Mutating an antibody against a Nocardia acyl carrier protein

The target is an acyl carrier protein from Nocardia, or possibly one domain of it. The site spans helices and neighbouring loops, where exposed hydrophobic side chains lie among polar and acidic ones.

Target sequence: MSIVRDLLAEITRMPDFVSEVNSSENLVFAGVNSGDLIRLIAEIEKRYRTAIPADRVETLATISDFEALIVSLEKGHDSQCG

Starting antibody Fv: VH: QVQLVQSGAEVKKPGSSVKVSCKASGGTYSNNIISWVRQAPGQGLEWMGWINTKGGRTNYAQKFQGRVIITADESSNTAYMELNSLKSEDTAVYYCAKLIIQLVRRGSTITLVIETIWGQGTMVTVSS VL: DIVLTQTPLSLPVSLGDQASISCRSSQSLLQDNGYNFLHWYLQKPGQSPKLLIYKTSNRQSGVPDRFSGSGSGTDFTLKISRVEAEDLGVYFCSQLPRDGTETFGAGTKLELK

Computed backbone of the complex, before any changes:
Amino acid sequence: MSIVRDLLAEITRMPDFVSEVNSSENLVFAGVNSGDLIRLIAEIEKRYRTAIPADRVETLATISDFEALIVSLEKGHDSQCG
Amino acid sequence: QVQLVQSGAEVKKPGSSVKVSCKASGGTYSNNIISWVRQAPGQGLEWMGWINTKGGRTNYAQKFQGRVIITADESSNTAYMELNSLKSEDTAVYYCAKLIIQLVRRGSTITLVIETIWGQGTMVTVSS
Amino acid sequence: DIVLTQTPLSLPVSLGDQASISCRSSQSLLQDNGYNFLHWYLQKPGQSPKLLIYKTSNRQSGVPDRFSGSGSGTDFTLKISRVEAEDLGVYFCSQLPRDGTETFGAGTKLELK
């Protein structure tokens, strides 16, 4: 179970749909609307108290992409514990 | 810059099969959807199906369900479209297209951008 | 399946004319977020199609501002304010990914009178 899937389930209000989306599948093609993706980014930024740079945002298309982002932020978050 | 290069023209007899290749160069890891579209001479565009090249999930147009097989080989960055039981009506140019759907940050705003990249097309002629 | 109906099928123009092409969808293309995933392509003779407008009204990079798209739900329009020679060819509307499929209109040939 991933933080990304938990957030998507909460944002979309469709947990069964989110559980069926393949982690490597493009989220727009899977049926996630762009408003939900934008909210997903906003929720991640809130949780990790950061603004995701434009060049990182451009790499985000799949659940796996968002998971890799979270791993990166957790490394920096651990270093800035406070 | 991503380019799609397709295999060469083919001449086929009715009842046979054709397999067209579509090789991506310049990296495709962040976007995984390859769509196949054909165009009969003097006619419009007809969508055949798409593949997510990660995991191999496909979706086929109802007209081609049962006759078309779309596959991908991640190691070679190549997608394939195979059309079986060819008829003269299948004479067309066959295109692959890469659909790029991307989130873009501009200041405090995030929006969705769509781009497409098309292969050069592959002429398939079905005649006896 | 969604059907896209384009009118006219042929549009003869003089250079400098305004051109208007209609696309009507058999089902609403409006998504919950207010977006309509209706797109416009230009195919010049001997070339692959090229995306001009995505999500109804967004111009692709490098597309001149004389191209504009509008509409919502079932009715969409592409306008060219002043037709230039490089604009000639066949225009297709397309929907993607409203229902997991891709659909094209039959095309509108923009050609000189």

H: and L: mark the antibody's heavy and light chains, and residues without a prefix belong to the target. Numbering runs sequentially along each chain. All structures and outcomes are in silico predictions from a model of the interface, and none is measured. Each design is made from and compared with the reference, the best design so far, which is initially the starting Fv.

1. What follows from H:Asn32Gly, H:Gln102Arg and L:Pro97Phe? Predicted affinity is about unchanged, so the reference stays. In CDR-H3, H:Gln102 lies against Glu58 and hydrogen-bonds to its backbone, whereas arginine forms a salt bridge with it. H:Gly32 gives up faint contact with Ser24 and Thr62, and L:Phe97 loses the proline's contact with Val28. Gains and losses may cancel.

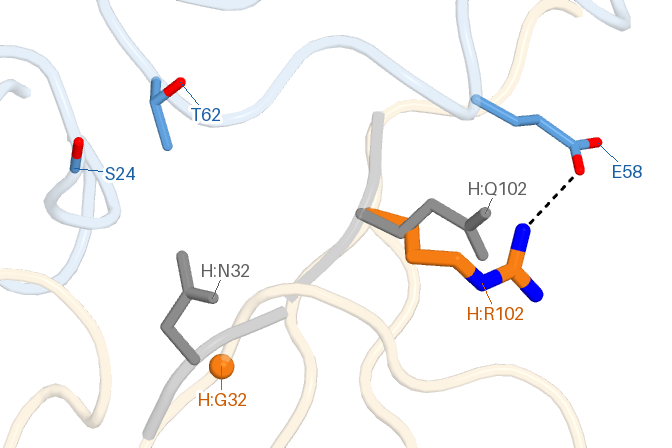
H:Gln102Arg and H:Asn32Gly, with old side chains in gray, new in orange, and the target's Ser24, Glu58 and Thr62 in blue. In every panel, a dashed line is a polar contact in that particular model; the text goes by what most predictions agree on, which may be fewer bonds.

2. How does a design with H:Arg105Gly, L:Asp32Gly and L:Asn33Ile fare? It scores about level with the reference and is not kept. In CDR-H3, glycine loses the arginine's salt bridge to Glu45 and hydrogen bond to the Ile52 backbone. In CDR-L1, L:Ile33 trades a hydrogen bond to Ser34 for packing against Met14 and Phe17. The antibody shifts, H:Arg106 reaches Ala54, and L:Arg98 replaces H:Arg57 as the partner of Glu25, which may compensate.

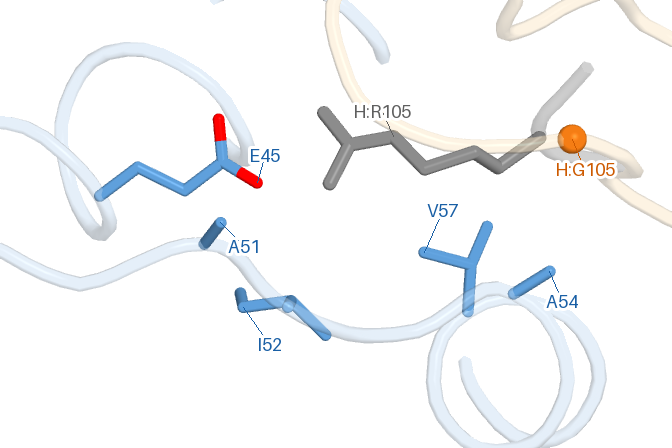
H:Arg105Gly with Glu45, Ile52, Ala54 and Val57.

3. What about H:Leu99Tyr, H:Arg105Gln and L:Pro97Ala? The modelled interface deteriorates sharply. H:Tyr99 still meets Phe29, but L:Ala97 lets go of Val28. The shorter, neutral H:Gln105 keeps only Ala54, losing Glu45, Ile52 and Val57. That loss is a plausible cause, though the mutations are not separated here.

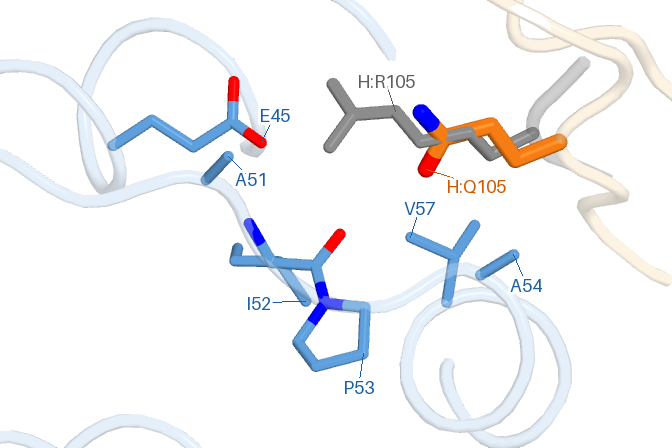
H:Arg105Gln with Glu45, Ile52, Ala54 and Val57.

4. What do H:Ile33Gln, H:Ile110Leu and H:Leu112Ile do together? Predicted affinity decreases. The conservative CDR-H3 swaps keep their partners, and H:Ile112 adds Leu37. In CDR-H1, however, polar H:Gln33 leaves Phe29. As the antibody moves, H:Ile101 also leaves that ring and H:Arg57 parts from Glu25. Uncovering Phe29 may cost more than the new packing repays.

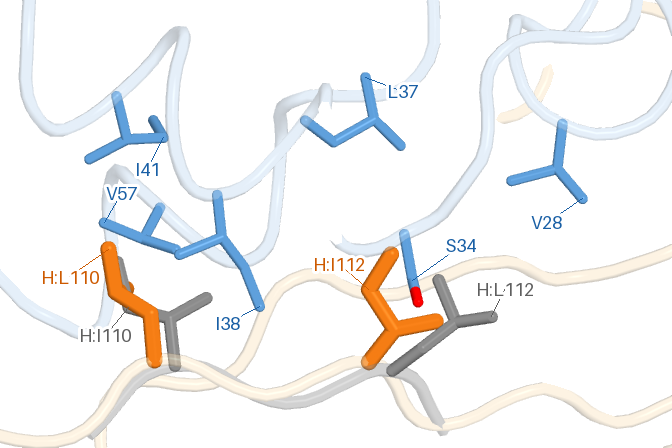
H:Ile110Leu and H:Leu112Ile with Ser34, Leu37, Ile38, Ile41 and Val57.

5. What is the effect of H:Ile101Asp alone, in CDR-H3? The design scores below the reference. Isoleucine covers Val28 and Phe29, while aspartate keeps Val28, drops Phe29 and hydrogen-bonds to Asn26. H:Gln102 also loses its bond to the Glu58 backbone. A carboxylate seems poorly suited to this hydrophobic patch, even with a polar partner nearby.

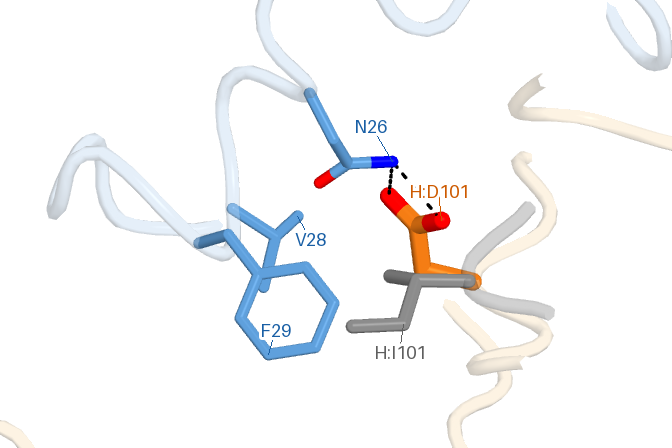
H:Ile101Asp with Asn26, Val28 and Phe29.

6. And H:Gln102Tyr, one position along? The modelled interface holds about steady, and glutamine is retained. Tyrosine only grazes Glu58 and makes no hydrogen bond to its backbone. Together with design 1, this suggests that the bond contributes little.

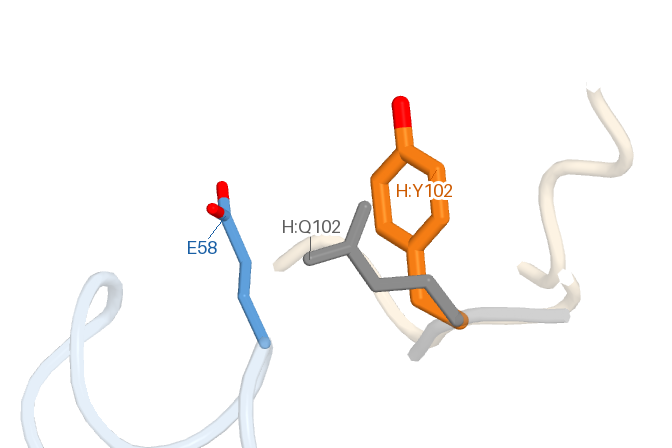
H:Gln102Tyr with Glu58.

7. What comes of H:Asn32Leu, H:Leu103Gly and H:Arg105Lys? Predicted affinity decreases steeply. The model cannot place the antibody reliably, so the new contacts are unknown. Glycine removes the side chain that rested on Leu37, and lysine keeps the charge of arginine without its broad hydrogen-bonding group. Either could contribute.

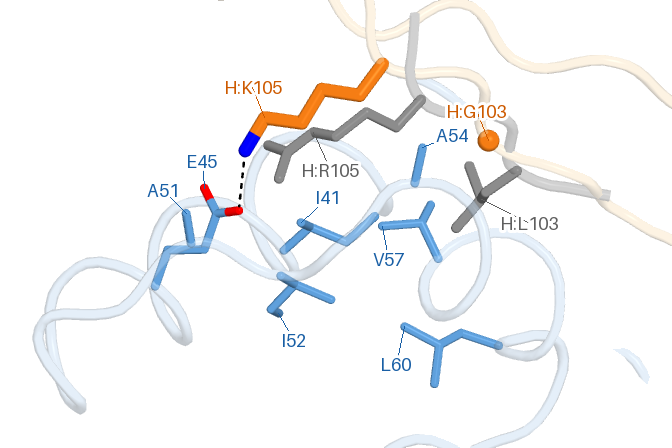
H:Arg105Lys and H:Leu103Gly with Ile41, Glu45, Ile52 and Val57.

8. How does H:Ile110Phe, in CDR-H3, compare? It scores much like the reference and is not adopted. The ring lies on Ile38, Ile41 and Val57, as isoleucine does, and extends to Glu45, while H:Arg105 loses touch with Val57. This hydrophobic surface appears to accept a larger side chain without rewarding it.

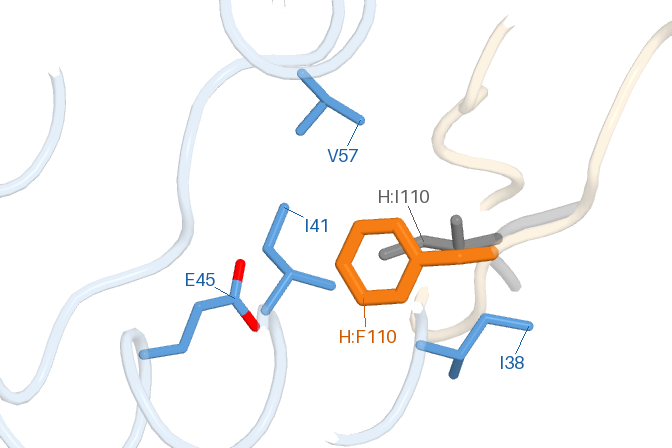
H:Ile110Phe with Ile38, Ile41, Glu45 and Val57.

9. What if H:Ile110Phe comes with H:Lys54Leu and H:Arg105Ser? The design scores far below the reference, and its placement is uncertain. Since phenylalanine alone is tolerated, suspicion falls on the other mutations or the combination. H:Lys54 had rested on Ser24, and serine at H:105 is probably too short to replace the links to Glu45 and Ile52.

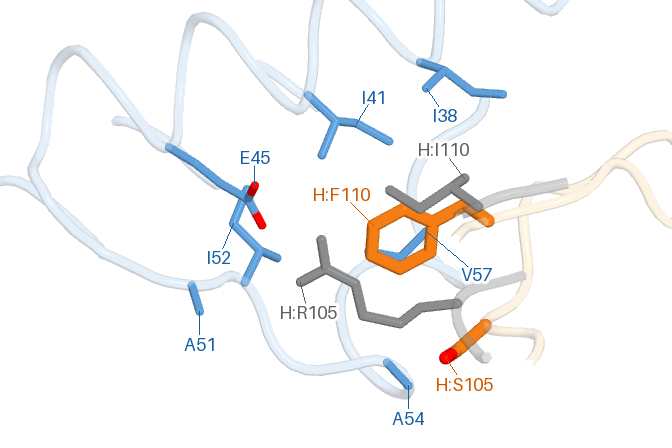
H:Ile110Phe and H:Arg105Ser with Ile38, Ile41, Glu45, Ile52 and Val57.

10. What happens with H:Arg57Gly, H:Ile110Leu and L:Tyr35Leu? The modelled interface deteriorates severely, leaving no dependable arrangement to inspect. The mutations remove the CDR-H2 arginine paired with Glu25 and the CDR-L1 ring against Ser34. H:Leu110 keeps its packing in design 4, making it a less likely cause, but nothing is isolated.

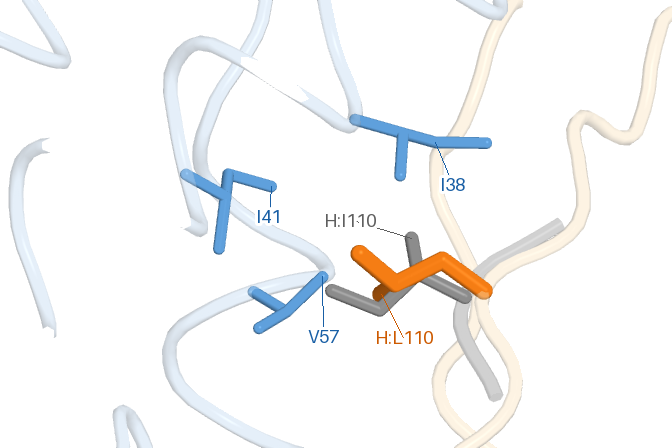
H:Ile110Leu with Ile38, Ile41 and Val57.

11. Where do H:Ile33Tyr, H:Leu103Asp and L:Asn33Asp lead? There is a large decrease in predicted affinity, and the model settles on no clear complex. The original residues met Phe29, Leu37 and Ser34, respectively. Putting a charge where leucine met leucine is probably costly, and added negative charge may suit this acidic site poorly.

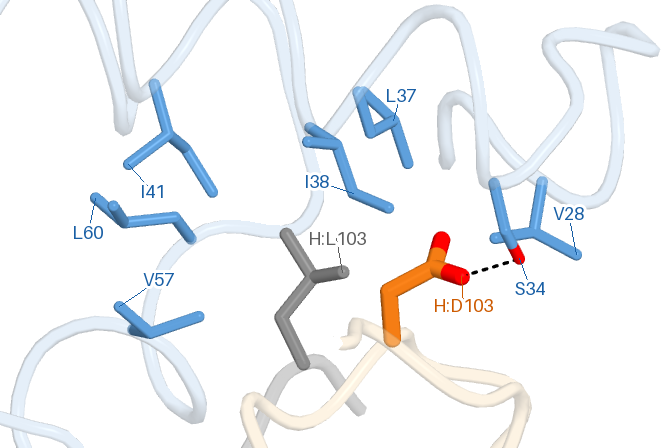
H:Leu103Asp with Leu37, Ile38, Ile41, Val57 and Leu60.

12. How do H:Asn52Glu, H:Lys54Arg and H:Leu103Trp perform? The design scores far below the reference. H:Arg54 gains bonds to Thr62 and Asp65, while H:Trp103 spreads over Ser34, Leu37 and Val57 and hydrogen-bonds to the Leu60 backbone. However, H:Glu52 brings a negative charge close to Glu25, and H:Gln102 loses its bond to Glu58. Repulsion, or the bulk of tryptophan, may outweigh the added contacts.

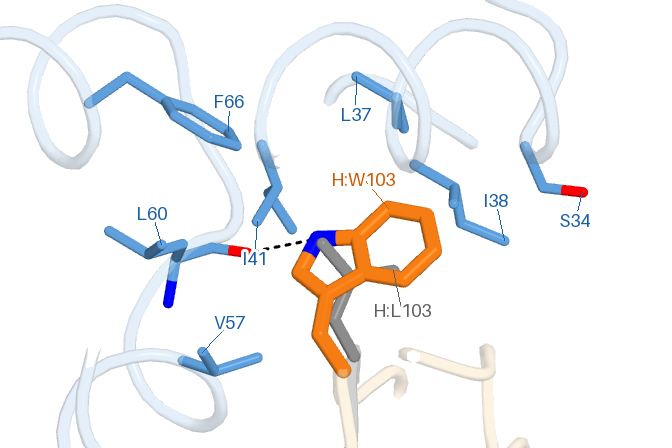
H:Leu103Trp with Ser34, Leu37, Val57 and Leu60.

13. What does L:Arg98His do in CDR-L3? Predicted affinity increases, and this design becomes the reference. Neither side chain makes consistent contact with the target here, and elsewhere H:Arg57 merely loses its packing against Glu25. The gain belongs to this mutation, but the contacts do not explain it.

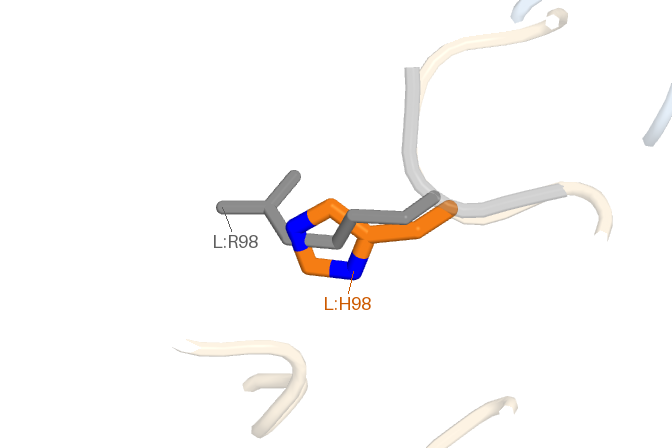
L:Arg98His, with the old antibody laid onto the new pose and no target residue near enough to draw.

14. What is the result of H:Arg105Tyr by itself? The modelled interface deteriorates greatly. Tyrosine preserves the packing against Ala54 and Val57 but forms neither the Glu45 salt bridge nor the Ile52 hydrogen bond, and H:Gln102 eases away from Glu58. This points to the arginine's charged tip as its valuable part.

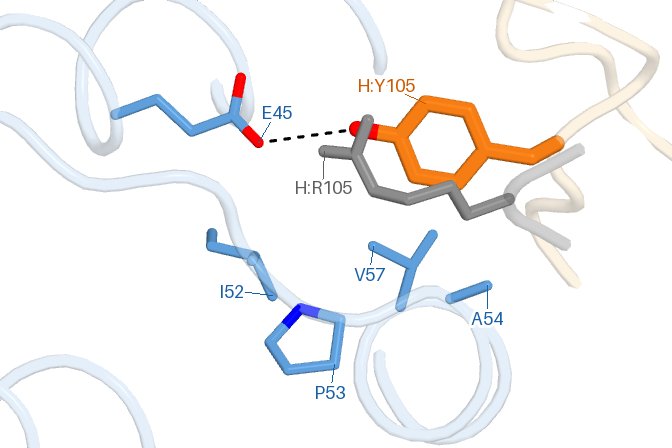
H:Arg105Tyr with Glu45, Ile52, Ala54 and Val57.

15. What follows from H:Lys54Phe, H:Gly55Asn and L:Asp99Asn? The design scores above the reference and replaces it. In CDR-H2, lysine met only Ser24, whereas H:Phe54 lies across Asn22, Ser24 and Glu25, and H:Asn55 adds a hydrogen bond to Glu25. L:Asn99 just brushes Gly31. The antibody repositions, and H:Asn31 bonds to the backbone of Ser24 and Asn26. Gone are the H:Arg57 salt bridge, the H:Trp50 contact with Phe29 and the L:Asn33 bond to Ser34. A closer fit around Glu25 probably outweighs these losses, though no single mutation can be credited.

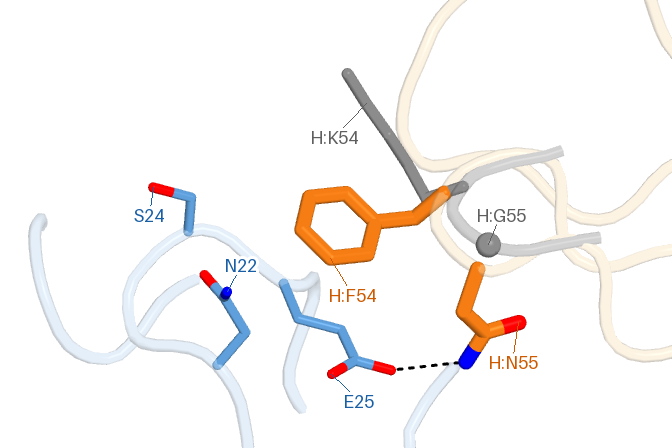
H:Lys54Phe and H:Gly55Asn with Asn22, Ser24 and Glu25, the old antibody laid onto the new pose.

16. How does H:Arg105Asn fare on this background? Predicted affinity decreases sharply. Like tyrosine, asparagine stays against Ala54 and Val57 but loses Glu45 and Ile52. A small amide and a large ring give the same result, strengthening the inference that those polar links matter.

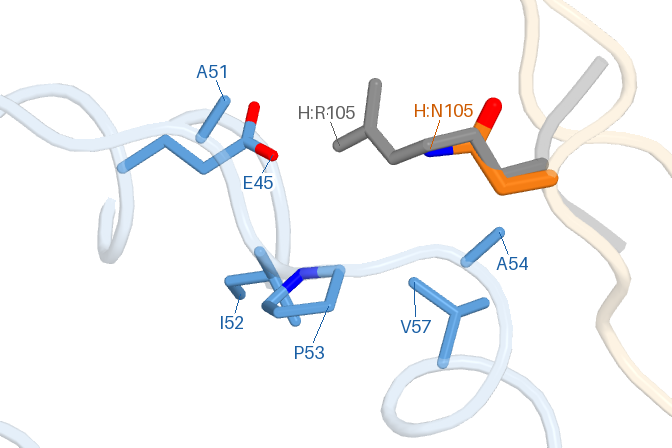
H:Arg105Asn with Glu45, Ile52, Ala54 and Val57.

17. What about H:Glu115Asn, L:Asn33Gly and L:Thr101Pro? The modelled interface improves, and all three pass into the new reference. L:Gly33 drops glancing contacts with the target's Asn33, Ser34 and Gly35. The other positions, in CDR-H3 and CDR-L3, have no lasting target contact before or after, and H:Leu103 loses Ile38. The contacts offer no explanation, although altered loop shape or reduced negative charge might help.

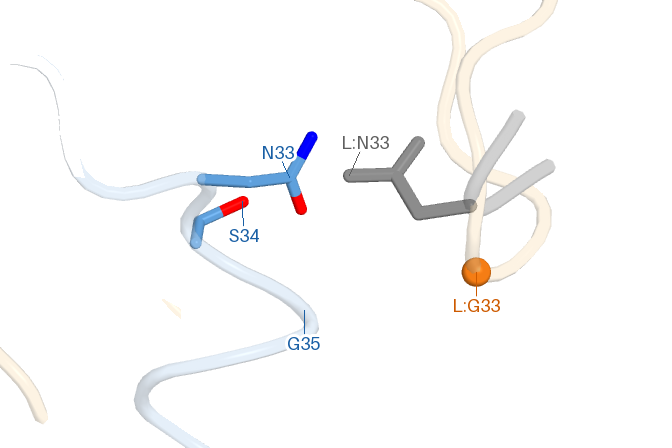
L:Asn33Gly with the target's Asn33, Ser34 and Gly35.

18. What does L:Asp32Ile do in CDR-L1? Predicted affinity stays about the same, and the reference stands. Aspartate only skims the target's Asn33, isoleucine finds no regular partner, and H:Ile110 loses contact with Ile38. The mutated position appears peripheral.

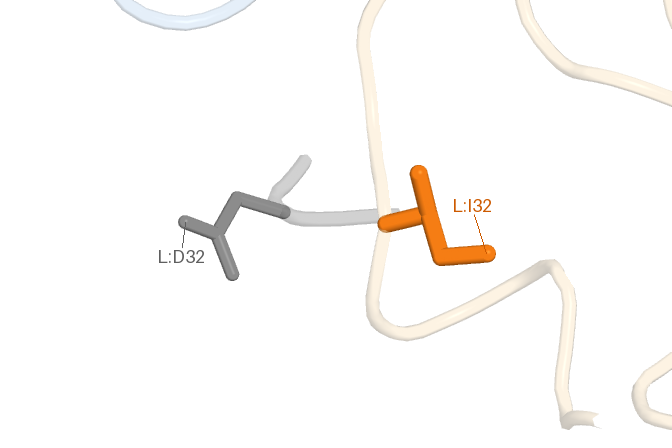
L:Asp32Ile, with the old antibody laid onto the new pose and no target residue near enough to draw.

Design 17 is the best overall, with a confidently modelled interface and predicted affinity far above that of the start. It carries H:Lys54Phe, H:Gly55Asn, H:Glu115Asn, L:Asn33Gly, L:Arg98His, L:Asp99Asn and L:Thr101Pro.

Final sequence: VH: QVQLVQSGAEVKKPGSSVKVSCKASGGTYSNNIISWVRQAPGQGLEWMGWINTFNGRTNYAQKFQGRVIITADESSNTAYMELNSLKSEDTAVYYCAKLIIQLVRRGSTITLVINTIWGQGTMVTVSS VL: DIVLTQTPLSLPVSLGDQASISCRSSQSLLQDGGYNFLHWYLQKPGQSPKLLIYKTSNRQSGVPDRFSGSGSGTDFTLKISRVEAEDLGVYFCSQLPHNGPETFGAGTKLELK

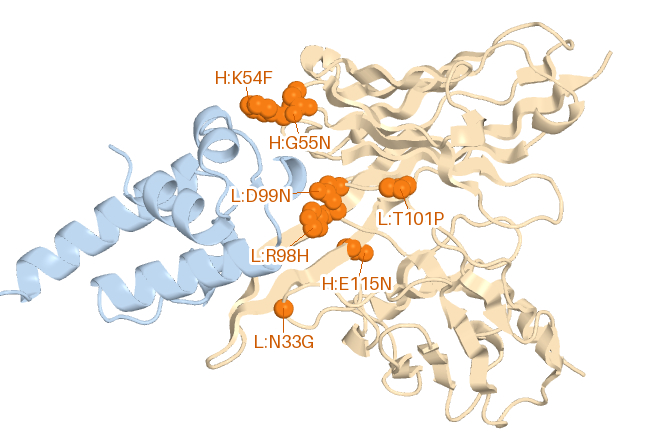
The final complex, with the target in pale blue, the antibody in pale orange and side chains that differ from the start as orange spheres.

The predictions favor a CDR-H3 that covers the target's hydrophobic surface with aliphatic side chains: H:Leu99 and H:Ile101, helped by H:Ile33 of CDR-H1, around Val28 and Phe29, and H:Leu103 and H:Ile110 across Leu37, Ile38, Ile41 and Val57. They also favor arginine at H:105, reaching Glu45 and the Ile52 backbone. Its replacement is tolerated only in a design with other mutations and a shifted pose. H:102 and L:32 are more permissive, and H:110 accepts phenylalanine.

At the edge of the site, the predictions favor aromatic H:Phe54 and neutral, hydrogen-bonding H:Asn55 near Glu25, introduced together with L:Asp99Asn. Histidine at L:98, which rests against Val28 in the final model, helps on its own, while H:Asn115, L:Gly33 and L:Pro101 are supported only as a group. The predictions argue against uncovering Phe29, placing an acid at H:101, or keeping the packing at H:105 without its polar links. Less directly, through combined mutations, they also disfavor an acid beside Glu25 and a tiny, charged or very bulky residue at H:103.